# Reading a nanobody interface with a DUF1364 domain-containing protein

Target, a DUF1364 domain-containing protein: MEVSVKSIYRSAKWLAAVRQLDCCVLCRRWGVQAAHRNEDKGMGLKVDDSLTAALCVDCHHAIDNGSELTREERRALMDRAIVLTLRELTRRGLVVPK

Starting nanobody (VHH): EVQLVESGGGLVQPGGSLRLSCAASSFYFQLYDMYWVRQAPGKGLEWVSEIDNAGGTTKYPQSVRGRFTISRDNAKNTLYLQMNSLRPEDTAVYYCAKPREISVFSSGGRDFDVRGQGTLVTVSS

Co-folded model of the target and the binder:
Amino acid sequence: MEVSVKSIYRSAKWLAAVRQLDCCVLCRRWGVQAAHRNEDKGMGLKVDDSLTAALCVDCHHAIDNGSELTREERRALMDRAIVLTLRELTRRGLVVPK
Amino acid sequence: EVQLVESGGGLVQPGGSLRLSCAASSFYFQLYDMYWVRQAPGKGLEWVSEIDNAGGTTKYPQSVRGRFTISRDNAKNTLYLQMNSLRPEDTAVYYCAKPREISVFSSGGRDFDVRGQGTLVTVSS
Repeated sequence: MEVSVKSIYRSAKWLAAVRQLDCCVLCRRWGVQAAHRNEDKGMGLKVDDSLTAALCVDCHHAIDNGSELTREERRALMDRAIVLTLRELTRRGLVVPK
Repeated sequence: EVQLVESGGGLVQPGGSLRLSCAASSFYFQLYDMYWVRQAPGKGLEWVSEIDNAGGTTKYPQSVRGRFTISRDNAKNTLYLQMNSLRPEDTAVYYCAKPREISVFSSGGRDFDVRGQGTLVTVSS
């Protein structure tokens, strides 16, 4: 039995679609970055481009560096943001199944 | 440390309007649902309004519905309460309040703390 190592999903079009959402999926502030889900313990490994969220700079900072937030809270925020981003991408027709 | 500073209160005649502000600092304001509460002389705290962290859902008790409007500006870390058609029974010290948990973990109506000095609203003829 052979186990193949799949490459990480990369899509500039996916990231561009995330940036087109314009408003933060967590707080609705205008102006977003495409923020990747970070895996901790890192060599800084990238995750798939589909595991990204449209976040304003302040929400992105809270997730990455929020000293008042526990690690569990930061993970919950990021995972919720990815879910909300995916929902918005599909609602706006920016991402569709083949 | 968390700071909430209320302003905008004053003396007003019945039927008048006031706009309260709450300046928030030292926490991630945009991640929390926020509340206005008030305390009339000799009474306990009364919930007056609620807004979710993103500003999409607002709630009011029947006593103020249609007269008060809560809003927020997450870029300015500021919460607002527009009060119209004021009545003598609206006389109270008004406080903004932050719940303990961020909105993601909230089940609605959890504990919250009054931290500021409040702003006095007096409605009298």

The site on the target combined helical residues, including Cys59, Ala62, Ala76, Leu77 and Arg80, with loops carrying Leu26 to Arg28 and Glu68 to Leu69. The nanobody's CDR1 reached both loops and the helical surface, CDR2 lay against the Leu26 loop, and CDR3 covered the area around Leu77. Numbering is sequential along each chain and follows no antibody scheme.

All structures and effects described here were computed, and none was confirmed by experiment. Each design added mutations to the best nanobody so far, called the working design, and was compared with it.

## Design 1: G56Y and F105H

Gly56 in CDR2 had no stable contact, while Phe105 in CDR3 rested on target Glu73 and Ala76. The pair was predicted to be tolerated, with no real gain, and was not kept. Tyr56 reached target Arg28, and His105 held Glu73 but lost Ala76. A gain and a loss may have cancelled, or neither mattered much.

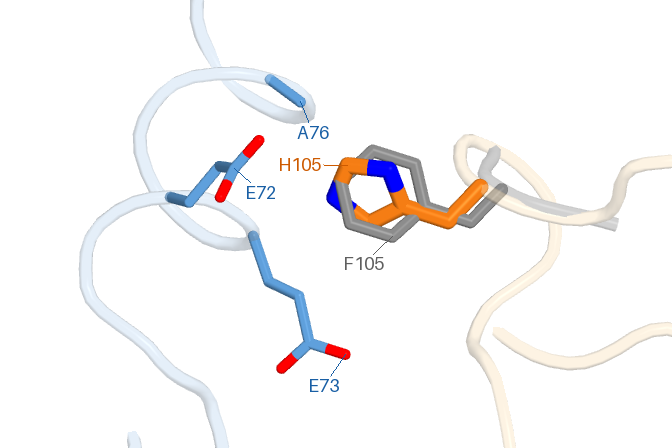
F105H beside target Glu72, Glu73 and Ala76, with the old side chain gray, the new one orange and target residues blue. In every panel, a dashed line is a polar contact in that particular model; the description keeps to bonds found in a majority of the models.

## Design 2: F27Y and Y32N

In CDR1, Phe27 grazed target Glu68, and Tyr32 had no lasting contact. The predicted effect was strongly negative, and no reliable binding pose emerged. Lost contacts hardly explain this, so one or both mutations may have disturbed the loop's shape.

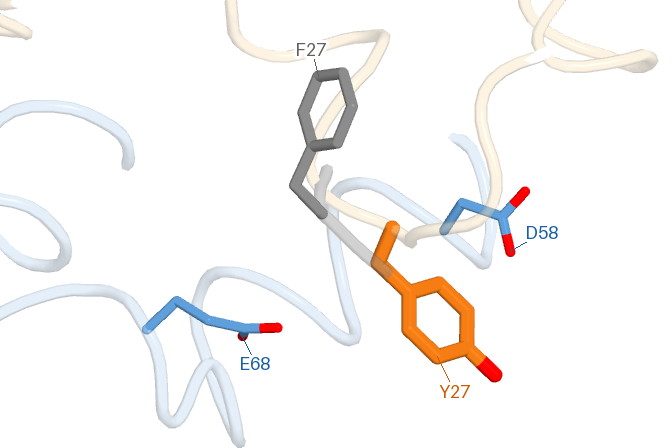
F27Y, overlaid on the earlier design's pose, near target Asp58 and Glu68.

## Design 3: L31W

Leu31 in CDR1 touched target Leu77. With tryptophan there, predicted affinity was higher, and this became the working design.

Trp31 lay against target Leu26, Cys59, Ala62, Ile63, Leu69 and Leu77. Its broad indole ring probably filled a hydrophobic hollow that leucine had only partly occupied, shielding more nonpolar surface from water. Elsewhere, the nanobody's Val104 gained target Leu26 and Leu84 and its Phe105 gained Arg80, while its Gln30 and Ala54 lost target Cys59 and Cys27, respectively.

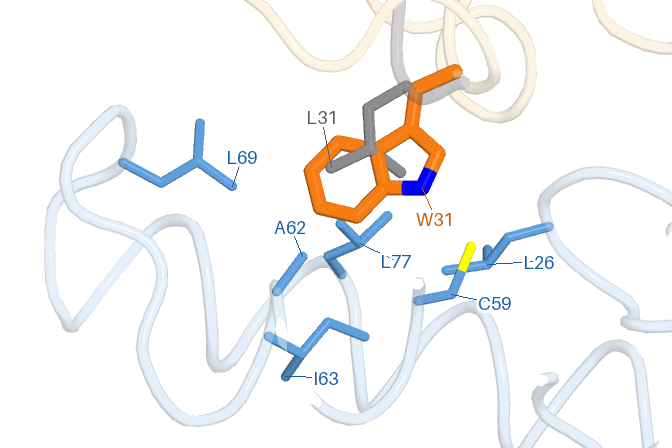
L31W among target Leu26, Cys59, Ala62, Ile63, Leu69 and Leu77.

## Design 4: Y28V and V104E

Tyr28 in CDR1 covered target Ala62, Gly66 and Glu68, with a backbone hydrogen bond to Glu68. Val104 in CDR3 met target Leu26, Arg80 and Leu84, with a backbone hydrogen bond to Arg80. The combination was computed to be highly unfavorable and could not be placed reliably. Burying glutamate among leucines may have been costly even with an arginine nearby, although Y28V could also have contributed.

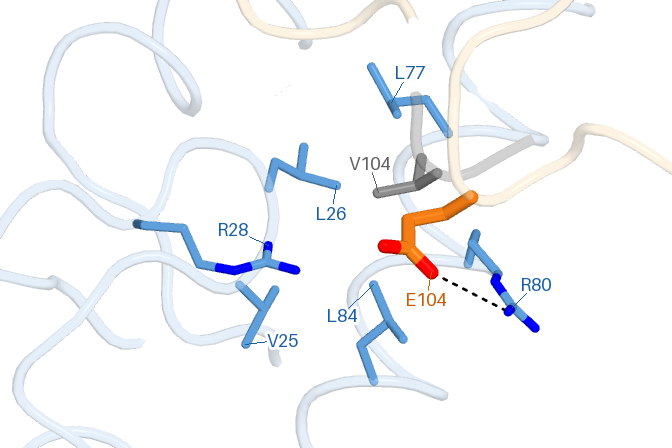
V104E with target Val25, Leu26, Arg28, Leu77, Arg80 and Leu84.

## Design 5: G56I

Gly56 in CDR2 made no consistent contact with the target. Isoleucine left predicted affinity about the same, so the working design stood. Ile56 leaned on target Arg28, as tyrosine had, suggesting that this extra contact was worth little by itself.

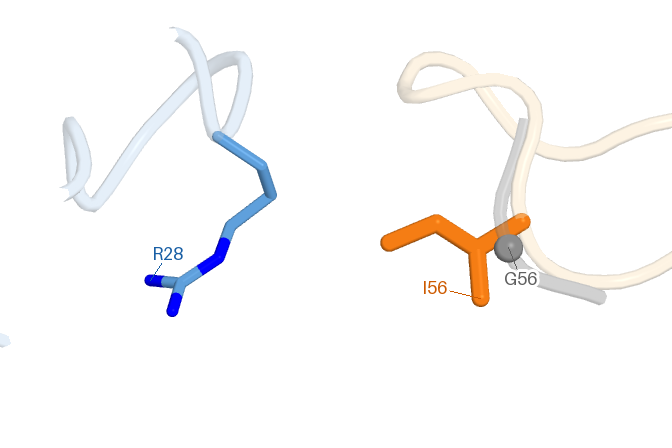
G56I next to target Arg28.

## Design 6: F27H and Y28K

The nanobody's Phe27 brushed target Glu68, and its Tyr28 lay across Ala62, Gly66 and Glu68. Replacing both was predicted to be severely damaging, and the pose became uncertain. Lysine might seem a natural partner for glutamate, but any attraction apparently failed to make up for altered packing or loop shape.

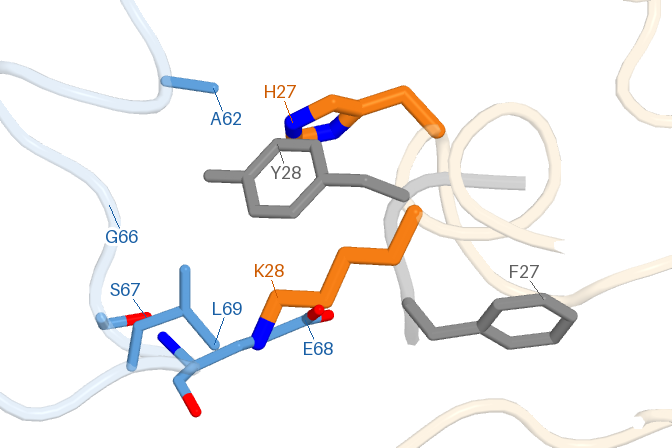
Y28K and F27H, overlaid on the earlier design's pose, near target Ala62, Gly66 and Glu68.

## Design 7: S26M

Ser26 in CDR1 only skimmed target Glu68. The predicted effect of methionine was neutral, and it was not retained. Met26 made the same marginal contact, probably because this position lay at the rim, where a longer side chain had little to bury.

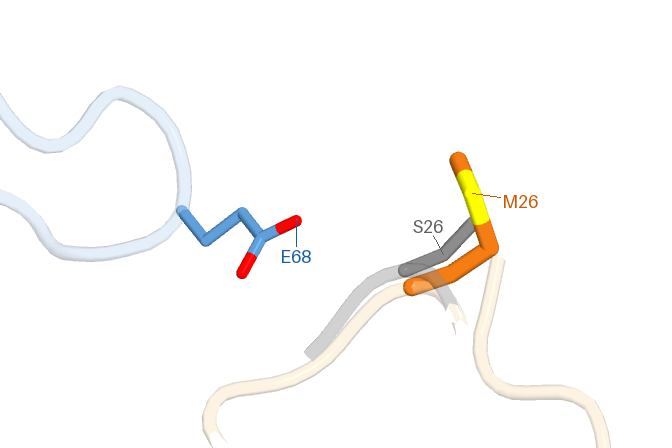
S26M beside target Glu68.

## Design 8: A54V and F105Y

Ala54 in CDR2 sat against target Arg28, and Phe105 in CDR3 against Ala76, Leu77 and Arg80. Predicted affinity was far lower, with no dependable pose. Both mutations look conservative, but valine adds branching and tyrosine a hydroxyl that needs a partner, and either might fit a snug surface poorly.

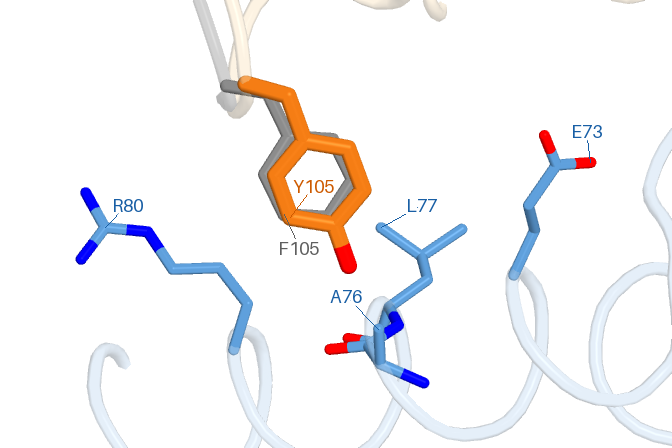
F105Y with target Glu73, Ala76, Leu77 and Arg80.

## Design 9: Y28H and W31K

In CDR1, Tyr28 contacted target Ala62, Gly66 and Glu68, while Trp31 occupied the hydrophobic hollow. The pair had a large negative predicted effect and left the binding mode unresolved. Putting a charged lysine where the indole had been buried is a likely cause, though the histidine's share is unknown.

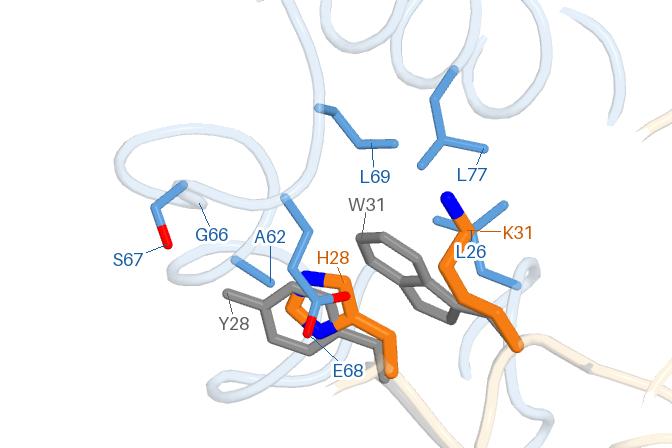
W31K and Y28H, overlaid on the earlier design's pose, with target Leu26, Ala62, Glu68, Leu69 and Leu77.

## Design 10: Q30H and W31L

Gln30 in CDR1 rested on target Cys27, next to Trp31 in the hollow. This design was computed to be very unfavorable and gave no trustworthy pose. Returning to leucine presumably surrendered the gain of design 3. Because the starting nanobody had docked with Leu31, His30 may have added to the loss.

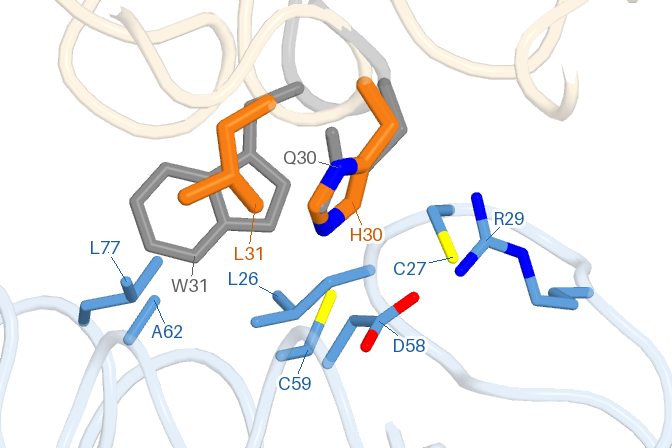
W31L and Q30H near target Leu26, Cys27, Cys59, Ala62 and Leu77.

## Design 11: F27L and W31Y

The nanobody's Phe27 lightly touched target Glu68, and its Trp31 spanned the hollow between target Leu26 and Leu69. Predicted affinity fell sharply, and the complex could not be modelled with confidence. Tyrosine, smaller than tryptophan and tipped with a hydroxyl, may have suited the hollow poorly, but losing the ring at position 27 could also have mattered.

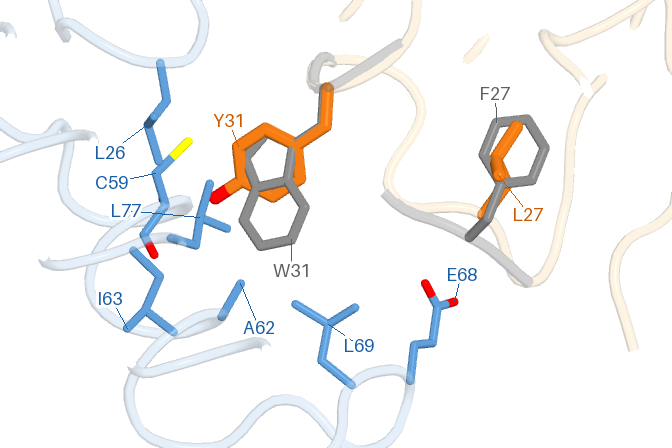
W31Y and F27L, overlaid on the earlier design's pose, with target Leu26, Ile63, Glu68, Leu69 and Leu77.

## Design 12: Q30H and A54P

Gln30 in CDR1 and Ala54 in CDR2 touched the neighboring target residues Cys27 and Arg28, respectively. The predicted effect was negative. His30 and Pro54 kept those contacts, but the nanobody's Trp31 lost target Ile63. A bulkier ring or a stiffer backbone may have shifted the tryptophan in its seat.

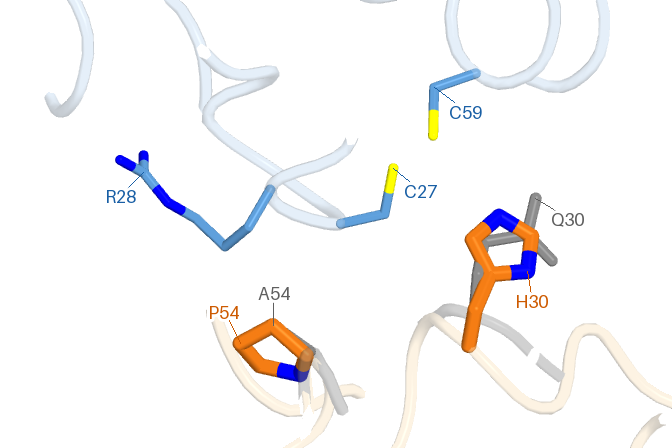
Q30H and A54P with target Cys27, Arg28 and Cys59.

## Design 13: Q30L and N53G

The nanobody's Gln30 met target Cys27, and Asn53 in CDR2 hydrogen-bonded to the backbone of target Leu26. Together the mutations were predicted to be highly damaging, and no convincing pose remained. Glycine has no side chain to make such a bond and also loosens a loop, which offers a plausible reason without clearing Q30L.

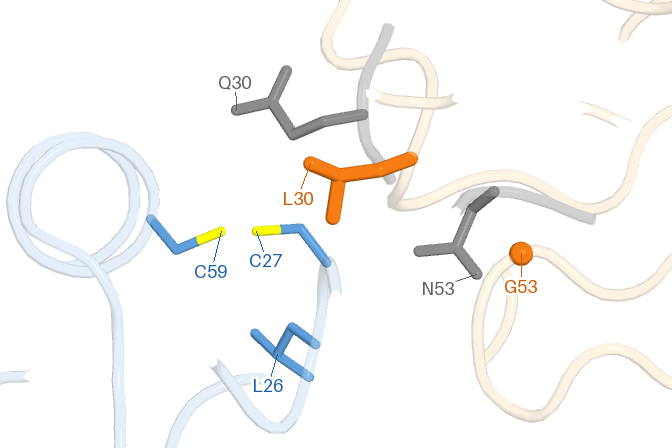
Q30L and N53G near target Leu26, Cys27 and Cys59.

## Design 14: G56I and P99S

Neither Gly56 in CDR2 nor Pro99 in CDR3 had a persistent target contact. The pair was predicted to be advantageous, and both mutations joined L31W in the working design.

Ile56 again lay against target Arg28, while Ser99 made no stable contact. Since G56I alone had been neutral in design 5, the gain pointed to P99S, by itself or in concert with Ile56. The contacts do not explain it, but removing proline's backbone constraint may have let CDR3 settle more comfortably.

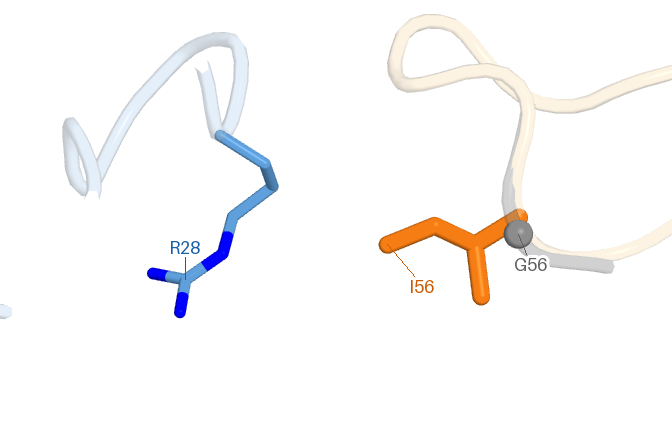
G56I alongside target Arg28.

## Design 15: Q30H and S107P

Gln30 in CDR1 still rested on target Cys27, and Ser107 in CDR3 had no regular partner. Predicted affinity was lower. His30 kept the contact and Pro107 made none, leaving no visible cause. Histidine at position 30 had repeatedly accompanied losses, but proline could equally have strained CDR3.

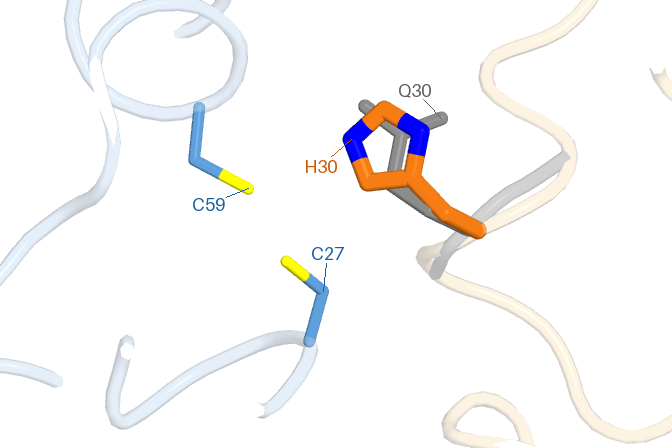
Q30H beside target Cys27 and Cys59.

## Design 16: F27N and Y32V

In CDR1, Phe27 just reached target Glu68, and Tyr32 had no firm contact. The result was computed to be strongly unfavorable. Yet the nanobody gained hydrogen bonds to Glu68 from Ser26, Tyr28 and the Asn27 backbone, and its Tyr28 also reached target Leu69. Added contacts therefore did not guarantee a better design, perhaps because the lost rings had supported CDR1 itself.

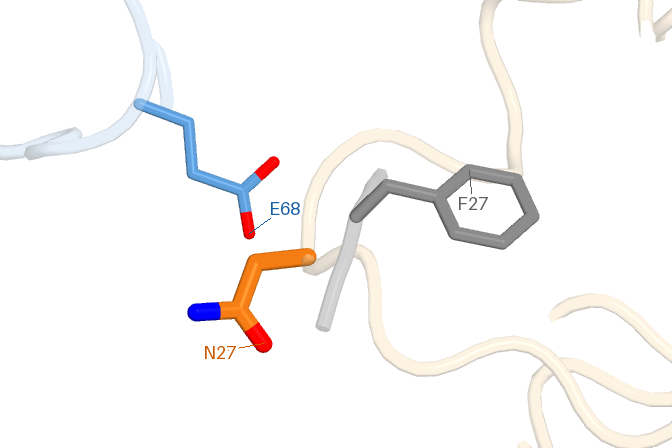
F27N with target Glu68.

## Design 17: F27L and Y32H

The same CDR1 pair changed again: Phe27, at the edge of target Glu68, and Tyr32, without a steady partner. These mutations were predicted to be damaging. Neither new residue held a target contact, although the nanobody's Tyr28 gained target Leu69. The loss was milder than in design 16, possibly because leucine preserved some hydrophobic bulk and histidine a ring.

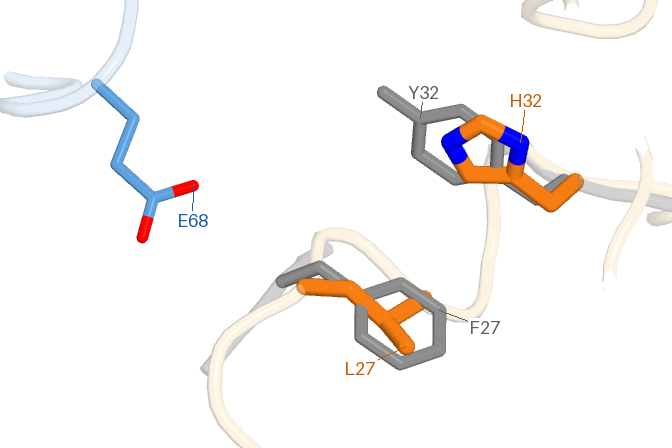
F27L and Y32H near target Glu68.

## Design 18: W31L and A54L

Trp31 in CDR1 contacted target Cys59, Ala62, Ile63, Leu69 and Leu77, and Ala54 in CDR2 touched target Arg28. Predicted affinity was much lower, and no clear pose was found. Leucine probably underfilled the hollow at position 31 and may have crowded the target loop at position 54.

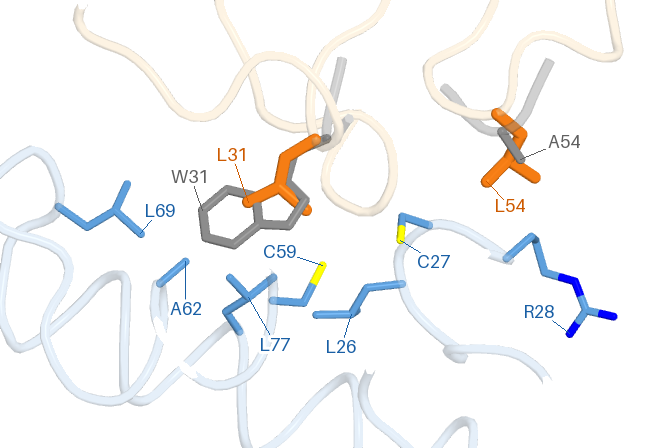
W31L and A54L with target Arg28, Cys59, Ala62, Leu69 and Leu77.

## Design 19: F27Y and Y28N

In CDR1, Phe27 grazed target Glu68, while Tyr28 now lay on Ala62 and Gly66. The predicted effect was positive, and both mutations entered the working design.

Tyr27 remained marginal to the interface, but Asn28 formed side-chain and backbone hydrogen bonds with target Glu68. The nanobody's Gln30, Tyr32 and Ile102 also gained contacts with target Cys59, Glu68 and Leu69, respectively. A compact amide may have let the loop sit closer while Tyr27 preserved an aromatic support, though neither mutation was tested alone. The result also suggested that Y32N had been the likelier problem in design 2.

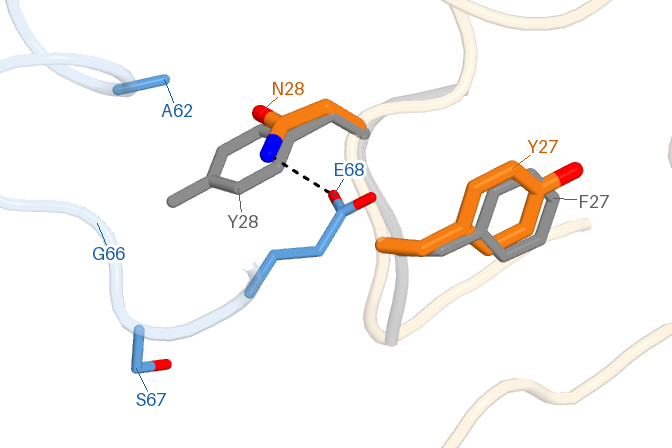
Y28N and F27Y with target Ala62, Gly66, Ser67 and Glu68.

## The final design: F27Y, Y28N, L31W, G56I and P99S

Design 19 ranked best in the series, with a confidently modelled interface and far higher predicted affinity than the starting nanobody.

Final nanobody: EVQLVESGGGLVQPGGSLRLSCAASSYNFQWYDMYWVRQAPGKGLEWVSEIDNAGITTKYPQSVRGRFTISRDNAKNTLYLQMNSLRPEDTAVYYCAKSREISVFSSGGRDFDVRGQGTLVTVSS

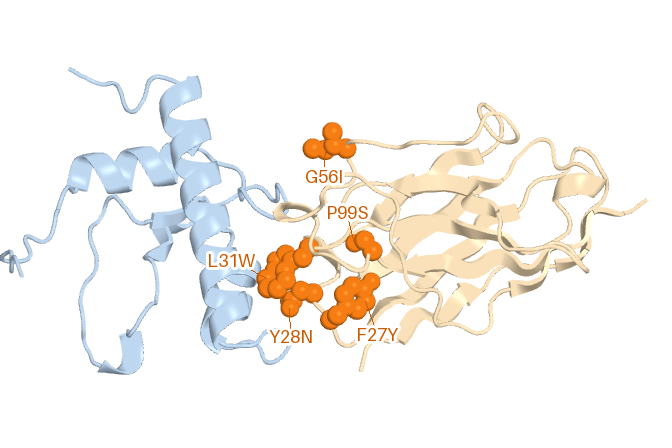
The whole final complex, with the target pale blue, the nanobody pale orange and side chains that differ from the start as orange spheres.

## What this target wants from a binder

The predictions favored tryptophan at nanobody position 31, filling the hollow lined by target Cys59, Ala62, Ile63, Leu69 and Leu77. This was the only gain shown by a lone mutation. Hydrophobic CDR3 residues extended that patch, with Ile102 on target Leu69 and Leu77, Val104 on Leu26, Arg80 and Leu84, and Phe105 on Ala76, Leu77 and Arg80.

Around this core, the favored side chains were polar or small. The nanobody's Asn28 and Tyr32 hydrogen-bonded to target Glu68, and its Asn53 to the backbone of target Leu26, while its Gln30 and Ala54 fitted against target Cys27 and Arg28. The predictions also favored phenylalanine or tyrosine at nanobody position 27, and Ser99 in the company of Ile56, possibly for loop shape.

The mutations to avoid were smaller or charged residues at nanobody position 31, charge at 104, extra bulk at 54, and replacement of Gln30, Tyr32 or Asn53. Most of these warnings came from paired mutations, so individual blame remained uncertain. Simply enlarging the side chain at position 26 or 56 brought no predicted benefit.